# Shaping a nanobody against a probable response regulator

A surface that mixes exposed leucines with carboxylates and amides poses a double problem: a binder must cover the nonpolar side chains while leaving their polar neighbours either a partner or access to water. The site considered here, formed by helices and adjoining loops of a probable response regulator from Gammaproteobacteria, was such a surface.

Target sequence: MMSEHQELNILLVEDDDIDAKAVIRGFKKLKLVNPIVRASNGQEALDILLGNNSKVSITKPYIILLDINMPVMGGIEFLTLVREDPALKGAIIFVLTTSDVDADRVSAYQNNIAGYILKSNVGDGFKEVVSLVEKFSRLVILPK

Starting nanobody (VHH) sequence: EVQLVESGGGLVQAGGSLRLSCVASGITYGIYYMAWYRQPPGNERDWVATIGEEVTVYADSVKGRFTVSRDNAKNTLYLQMNSLEPEDTATYYCWDFRNRIWGQGTLVTVSS

Predicted structure:
């Protein structure tokens, strides 16, 4: 296969500006050109995915990096709504969060996430998550 | 075909109350995942509230003043708006997540 990867868009759902900027910088440091769209809560993320945001859009293929603990609409409510939507239910979602509560992990996996990642485990500047996403996008064929 | 029709808008004094309705026609499965949005004059459409099967979430600007409810026997979504402020002036729309449709909107004007 040629080194041409599918253009993979990233929806980063993260209310903490420091963490969101760190993830974005991590992509830039590895020279990854994946477009990153940020949402600050679950409802903003849904608006972007549904085309209800006039300023920001995202197109397939995409993956979602999702924090659980957010104001307004948390990650579990967001997951539930995404999995009920026929056009969104196949979305590939990695949870990236500070929450180590077993109930959150169980609920997330019941909503068919691809992985549950603790922010404490990802190293400086989120480089391990950025590397995981790069390898995932290179090795995995996503539906269009 | 599913259609959404909002009603109940009008002119109200600051501090007053209104109840908006969104009637869904052509639905056989109930109105479980719905939202209210509003568009202030000359501005973008803003999210107001979302009602899911077991959870309801509100924008910070309306929390404590607005309440969403539904009556599945009538396929009607409600927005009870209390303690209205001039900043609440907007056209209010309901949105159906499953069918990806908007209603036509109902205008609420809050005078000071």
């Amino acid at each position: 296969m040629m080194s041409e990867h599918q253009e993979l868009n990233i929806l980063l759902v993260e209310d903490d500006d420091i963490d969101a900027k760190a993830v974005i910088r991590g992509f830039k440091k590895l020279k990854l050109v994946n477009p990153i769209v940020r949402a600050s809560n679950g409802q903003e993320a849904l608006d972007i995915l549904l085309g209800n945001n006039s300023k920001v859009s995202i197109t397939k293929p995409y993956i979602i990096l999702l924090d659980i603990n957010m104001p307004v609409m948390g990650g579990i409510e967001f997951l539930t709504l995404v999995r009920e939507d026929p056009a969104l239910k196949g979305a590939i979602i990695f949870v990236l969060t500070t929450s180590d509560v077993d109930a959150d992990r169980v609920s997330a996996y019941q909503n068919n996430i691809a992985g549950y990642i603790l922010k404490s485990n990802v190293g400086d500047g989120f480089k391990e998550v950025v590397s995981l996403v790069e390898k995932f996008s290179r090795l995995v064929i996503l539906p269009k | 075909e599913v259609q959404l029709v909002e009603s109940g808008g009008g002119l109200v004094q600051a501090g007053g109350s209104l109840r908006l309705s969104c009637v869904a026609s052509g639905i056989t499965y109930g109105i479980y995942y719905m939202a209210w949005y509003r568009q202030p004059p000359g501005n973008e459409r803003d999210w107001v509230a979302t009602i899911g099967e077991e959870v309801t979430v509100y924008a910070d600007s309306v929390k404590g003043r607005f309440t969403v409810s539904r009556d599945n026997a009538k396929n009607t979504l409600y927005l009870q708006m209390n303690s209205l402020e001039p900043e609440d002036t907007a056209t209010y729309y309901c949105w159906d997540f499953r069918n990806r449709i908007w209603g036509q909107g109902t205008l609420v004007t809050v005078s000071s």

All structures and binding outcomes were predicted from computer models of the interface, and none was measured. Residues were numbered sequentially along each chain, without an antibody numbering scheme. Each variant was made from, and compared with, the best design so far, called the reference. All edits were in the binder.

1. The edit Y33I replaced a CDR1 tyrosine that lay against target L81 and E84. It was predicted to improve binding greatly, and the variant became the reference. Isoleucine touched target E84 and D85, while binder V55 gained contact with target L81. The smaller side chain may have let CDR1 and CDR2 settle more closely around that leucine.

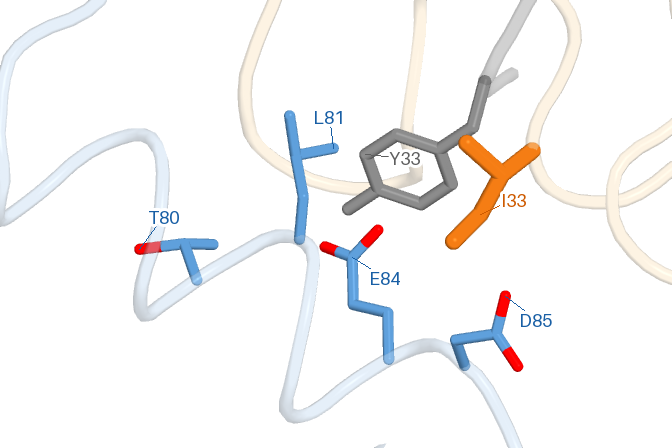
Y33I is shown with target T80, L81, E84 and D85, with the old side chain in gray, the new one in orange and target residues in blue. Here and below, any dashes link polar atoms that lie close in one sampled model; a bond that most other predictions lack is treated as absent in the text.

2. In CDR3, F97Y added a hydroxyl to a ring that rested on target L50. The variant came out ahead in the prediction and was carried forward. Tyrosine hydrogen-bonded to target Q43 and D47 and lay against L46, D47 and L50. Binder R100 traded its salt bridge with target D85 for a hydrogen bond to the L50 backbone, and binder I33 and T50 lost contact with target E84 and L81, respectively. Tyrosine probably suited this spot because it could both cover the leucines and bond to their polar neighbours.

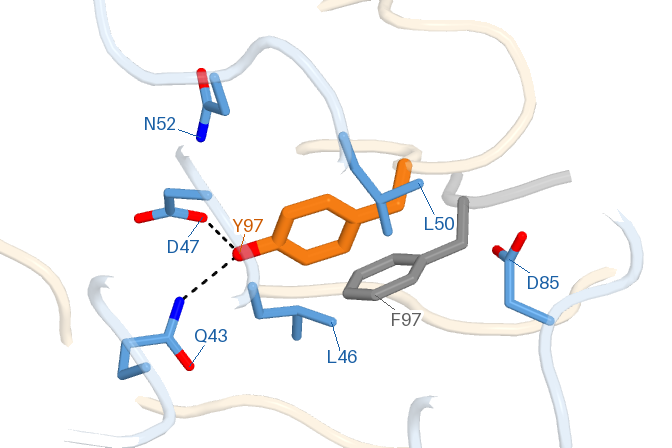
F97Y is shown with target Q43, L46, D47, L50, N52 and D85.

3. The edit E53R reversed the charge of a CDR2 residue that touched target E84 and hydrogen-bonded to it through the binder backbone. Predicted binding was essentially unchanged, so the reference stood. Arginine kept only the backbone bond, while binder R100 gained packing against target L50 and binder E54 lost contact with target T80. A backbone bond needs no particular side chain, which may explain the tolerance.

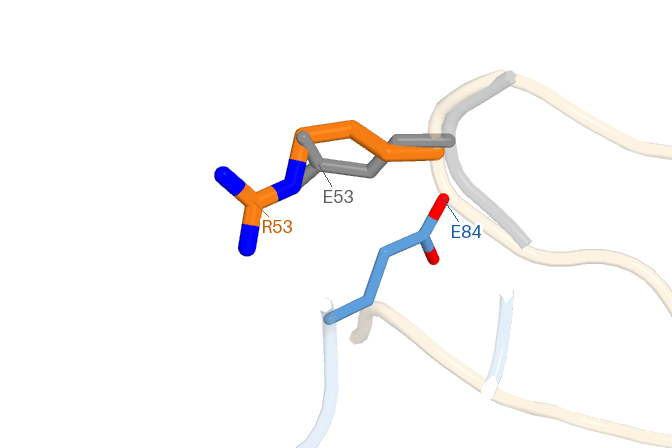
E53R is shown beside target E84.

4. With Y97K, lysine replaced the tyrosine that engaged target Q43, D47, L46 and L50. The variant fell far behind in the prediction and was dropped. No reliable bound arrangement emerged. A flexible, charged chain was presumably a poor substitute for a ring over the leucines, even with an aspartate nearby.

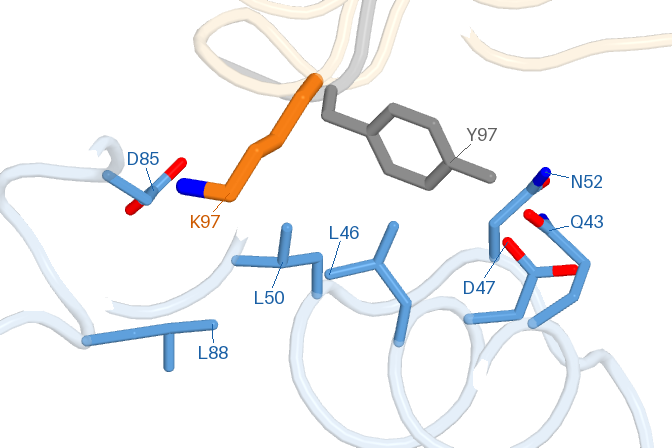
Y97K is overlaid on the reference pose with target Q43, L46, D47, L50, N52, D85 and L88.

5. The pair G52M+Y97A enlarged a CDR2 glycine that grazed target L81 and E84 and truncated the tyrosine contacting target Q43, L46, D47 and L50. It was predicted to impair binding severely and was not kept. The binder could not be placed with confidence. Loss of the ring, crowding by methionine or both could have been responsible.

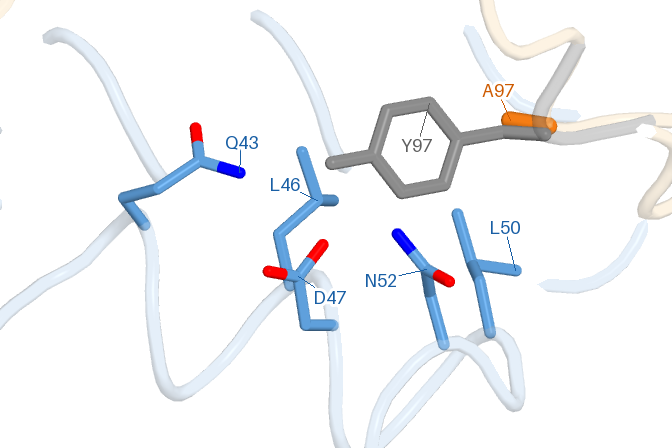
Y97A is overlaid on the reference pose with target Q43, L46, D47, L50 and N52.

6. In E53P+W95Q, proline replaced the glutamate contacting target E84, and glutamine replaced a CDR3 tryptophan lying against target N52. Together they were predicted to improve binding, and both entered the reference. Proline made no lasting target contact, whereas glutamine hydrogen-bonded to N52. Binder R100 regained its salt bridge with target D85 and touched L50, and binder Y37 settled against target D47. Binder Y37 and W47 lost hydrogen bonds to target Q43, and binder Y32 left target P86. Pairing two amides plausibly helped, although this variant alone could not separate the edits.

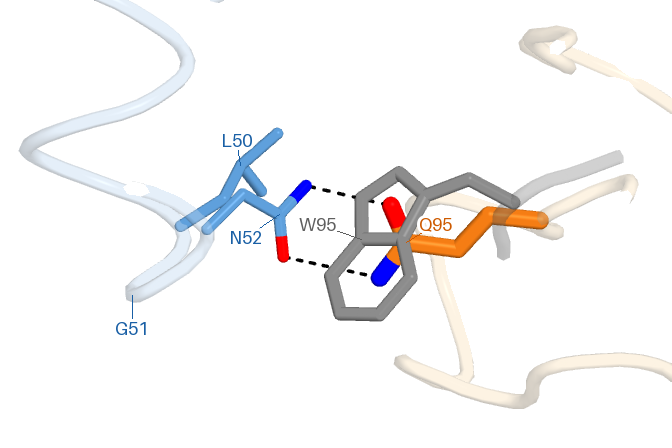
W95Q is shown with target L50, G51 and N52.

7. The reversion Q95W removed the glutamine bonded to target N52 while retaining binder P53. The prediction put this variant far behind, so glutamine stayed. Tryptophan touched N52 without the hydrogen bond. Among other shifts, binder R100 lost its salt bridge, and binder E54 approached the like-charged target E84. This comparison isolated position 95 and suggested that glutamine, more than proline, had supplied the preceding gain.

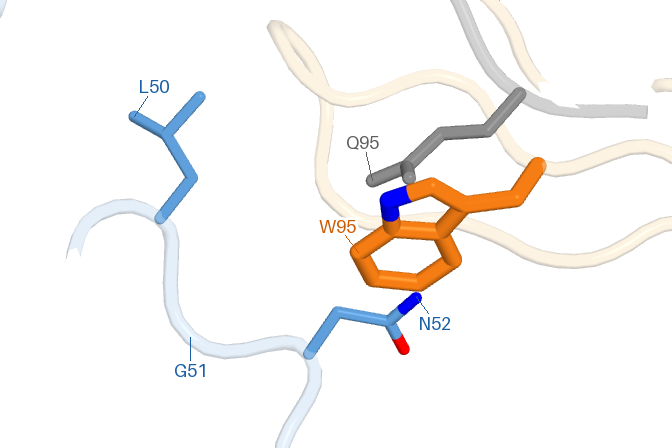
Q95W is shown with target L50, G51 and N52.

8. The edit V55I added one carbon to a CDR2 side chain nestled against target E77 and L81. It was predicted to impair binding sharply, and valine was retained. Isoleucine touched the same residues, so the contacts did not explain the loss. Space against this helix may have been tight.

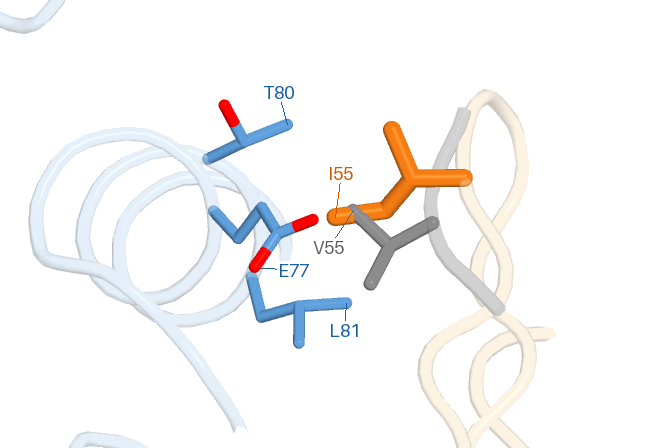
V55I is shown with target E77, T80 and L81.

9. The variant Y32N+V55R changed a CDR1 tyrosine resting on target E84 and the valine against target E77 and L81. It came out far behind in the prediction and was set aside. Asparagine had no stable target contact, and arginine kept E77 but lost L81, although binder W47 gained a hydrogen bond to target Q43. Lost packing at either edited position could have contributed.

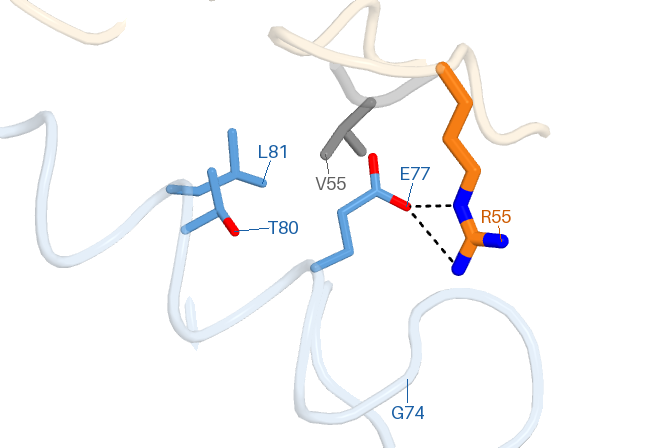
V55R is shown with target G74, E77, T80 and L81.

10. In CDR3, R100G removed a side chain that lay on target L50 and formed a salt bridge with D85. Predicted binding was greatly impaired, and arginine was kept. Glycine made neither contact, and binder Y37 lost its hydrogen bond to target N52. New bonds from binder Y37 and W47 to target Q43, and contact between binder I33 and target D85, did not compensate. Arginine probably served twice, covering leucine with its hydrocarbon stem and pairing with aspartate through its charged tip.

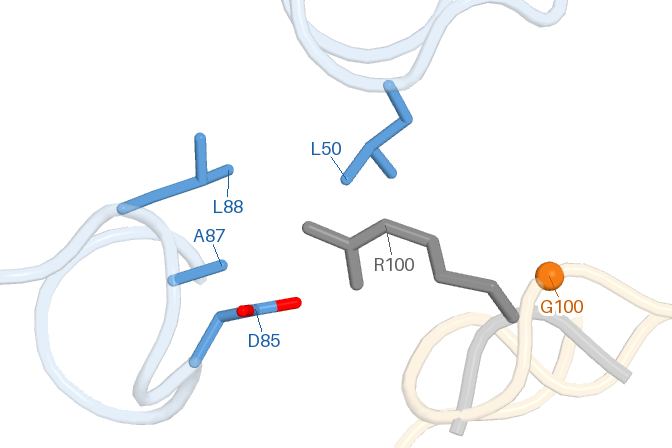
R100G is shown with target L50, D85, A87 and L88.

11. The edit G52Y put a large ring where glycine only brushed target L81. This variant trailed far behind in the prediction and was discarded. Its position on the target remained uncertain. As with the earlier methionine, there may have been too little room, or the loop may have needed glycine's backbone freedom.

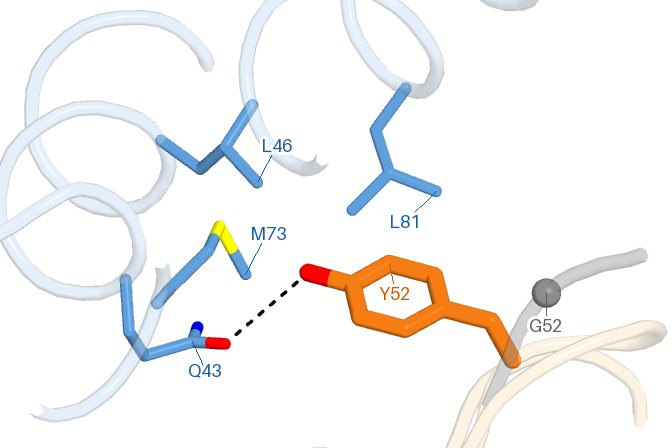
G52Y is shown with target Q43, L46, M73 and L81.

12. With R98F, phenylalanine replaced a CDR3 arginine that leaned on target P86. The edit was predicted to impair binding and was not adopted. The ring still touched P86, leaving no lost contact to account for the result. Removing a positive charge near the acidic target E84 and D85 was one possible cause.

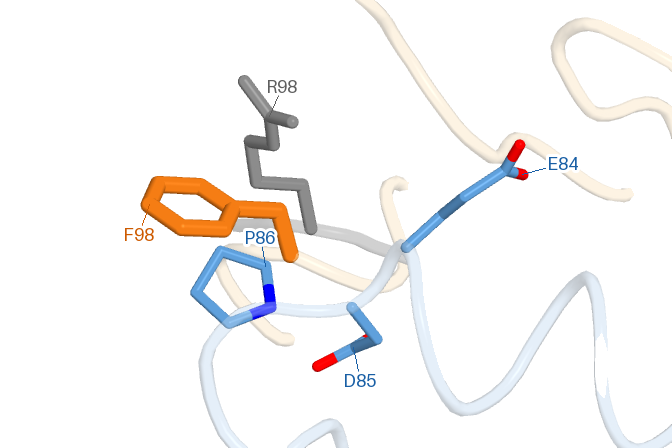
R98F is shown with target E84, D85 and P86.

13. The edit R98N exchanged the same arginine on target P86 for a short amide. The variant came out far behind in the prediction, and arginine remained. Contact with P86 again persisted. Both replacements lacked the charge, but asparagine also offered less packing surface, which might explain its larger penalty.

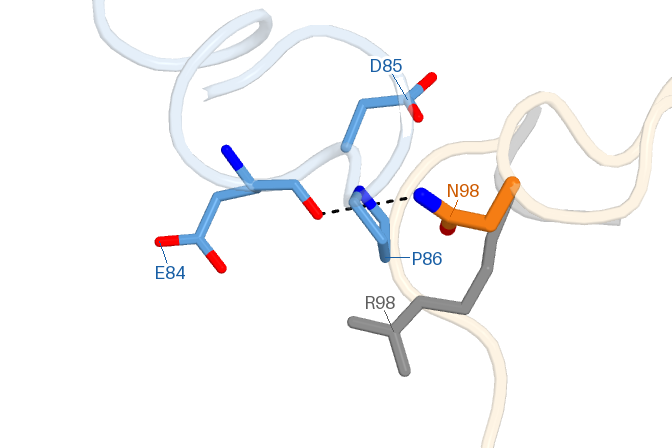
R98N is shown with target E84, D85 and P86.

14. The pair Y32K+Y97I replaced two tyrosines, the first touching target E84 and the second bonding to target Q43 while covering L46 and L50. It was predicted to impair binding greatly, so both tyrosines stayed. Lysine found no steady partner, and isoleucine reached only L50. Among other changes, binder R98 left target P86 and binder R100 lost its salt bridge. The result fitted a preference for tyrosine at 97, though the edit at 32 may have shared the blame.

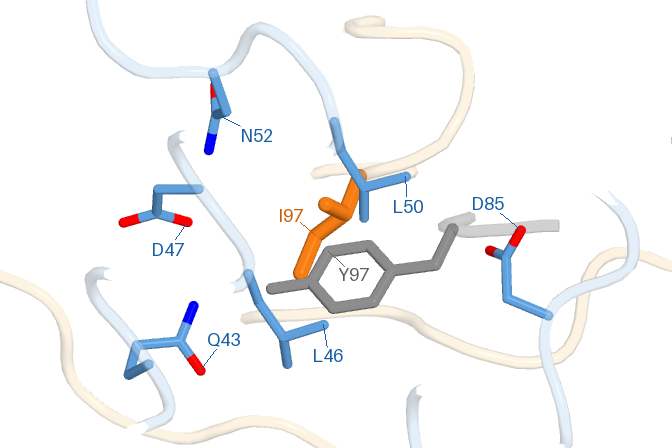
Y97I is shown with target Q43, L46, D47, L50, N52 and D85.

15. In I33Y+R100I, tyrosine returned where isoleucine touched target L81 and E84, and isoleucine replaced the arginine engaging target L50 and D85. The prediction placed the variant far behind, leaving the reference unchanged. No dependable model of the complex resulted. Tyrosine at 33 and loss of arginine at 100 had each been unfavorable before, so both edits probably contributed.

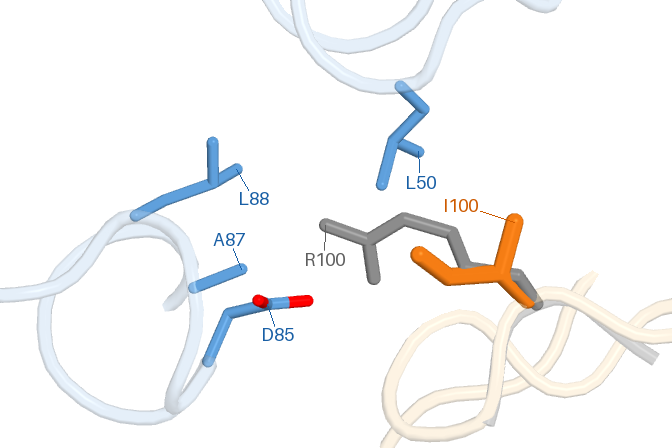
R100I is overlaid on the reference pose with target L50, D85, A87 and L88.

16. The CDR2 pair T50L+V57K changed a threonine hydrogen-bonded to target Q43 and a valine touching target M73. The edits were predicted to impair binding severely and were rejected. The binder's placement was unresolved. Leucine lacked the bonding hydroxyl and lysine brought charge to a nonpolar contact, so either might have caused the loss.

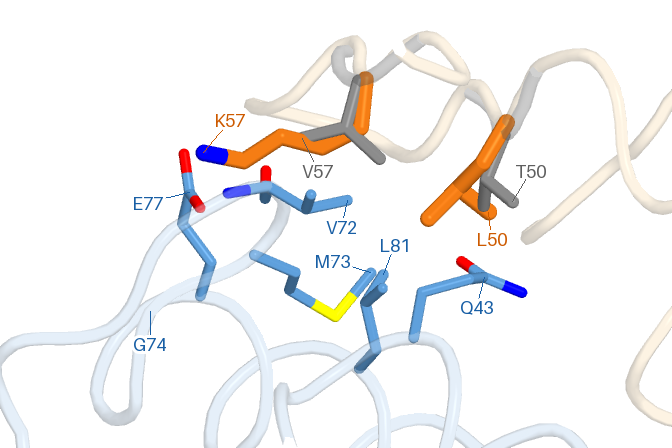
T50L+V57K is overlaid on the reference pose with target Q43, V72, M73, G74, E77 and L81.

The best design overall was variant 6, which carried Y33I+E53P+W95Q+F97Y. It came out far ahead of the starting nanobody in the prediction, with a confidently modelled interface.

Final sequence: EVQLVESGGGLVQAGGSLRLSCVASGITYGIYIMAWYRQPPGNERDWVATIGPEVTVYADSVKGRFTVSRDNAKNTLYLQMNSLEPEDTATYYCQDYRNRIWGQGTLVTVSS

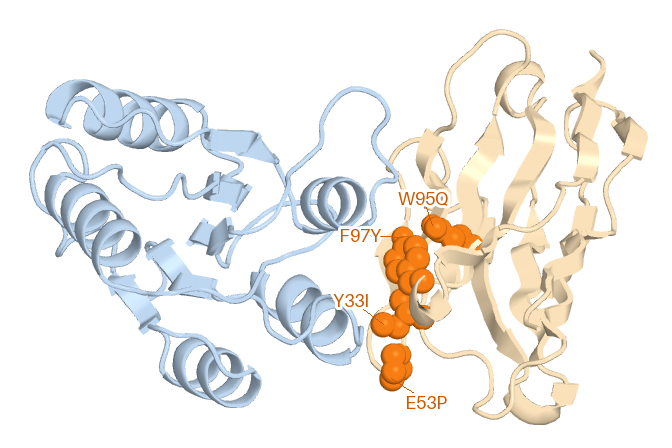
The final complex is shown with the target in pale blue, the binder in pale orange and the side chains that differ from the start as orange spheres.

Against this target, the predictions favored CDR3 side chains matched to the mixed surface: tyrosine at 97 for target L46, L50 and Q43, glutamine at 95 for target N52, arginine at 100 for target L50 and D85, and arginine at 98 beside target P86. Around target L81, they favored compact branched residues, isoleucine at 33 and valine at 55, with glycine at 52. Position 53 appeared tolerant.

Binder Y32, T50 and V57 also made modelled contacts, but were changed only in pairs, so their individual importance remained uncertain. Framework Y37, E44, W47 and W102 completed the interface and were never varied. The predictions disfavored added bulk at 33, 52, 55 or 95, loss of the ring at 97, and removal of either arginine. Despite the site's acidity, no variant that introduced a positive residue was predicted to improve binding.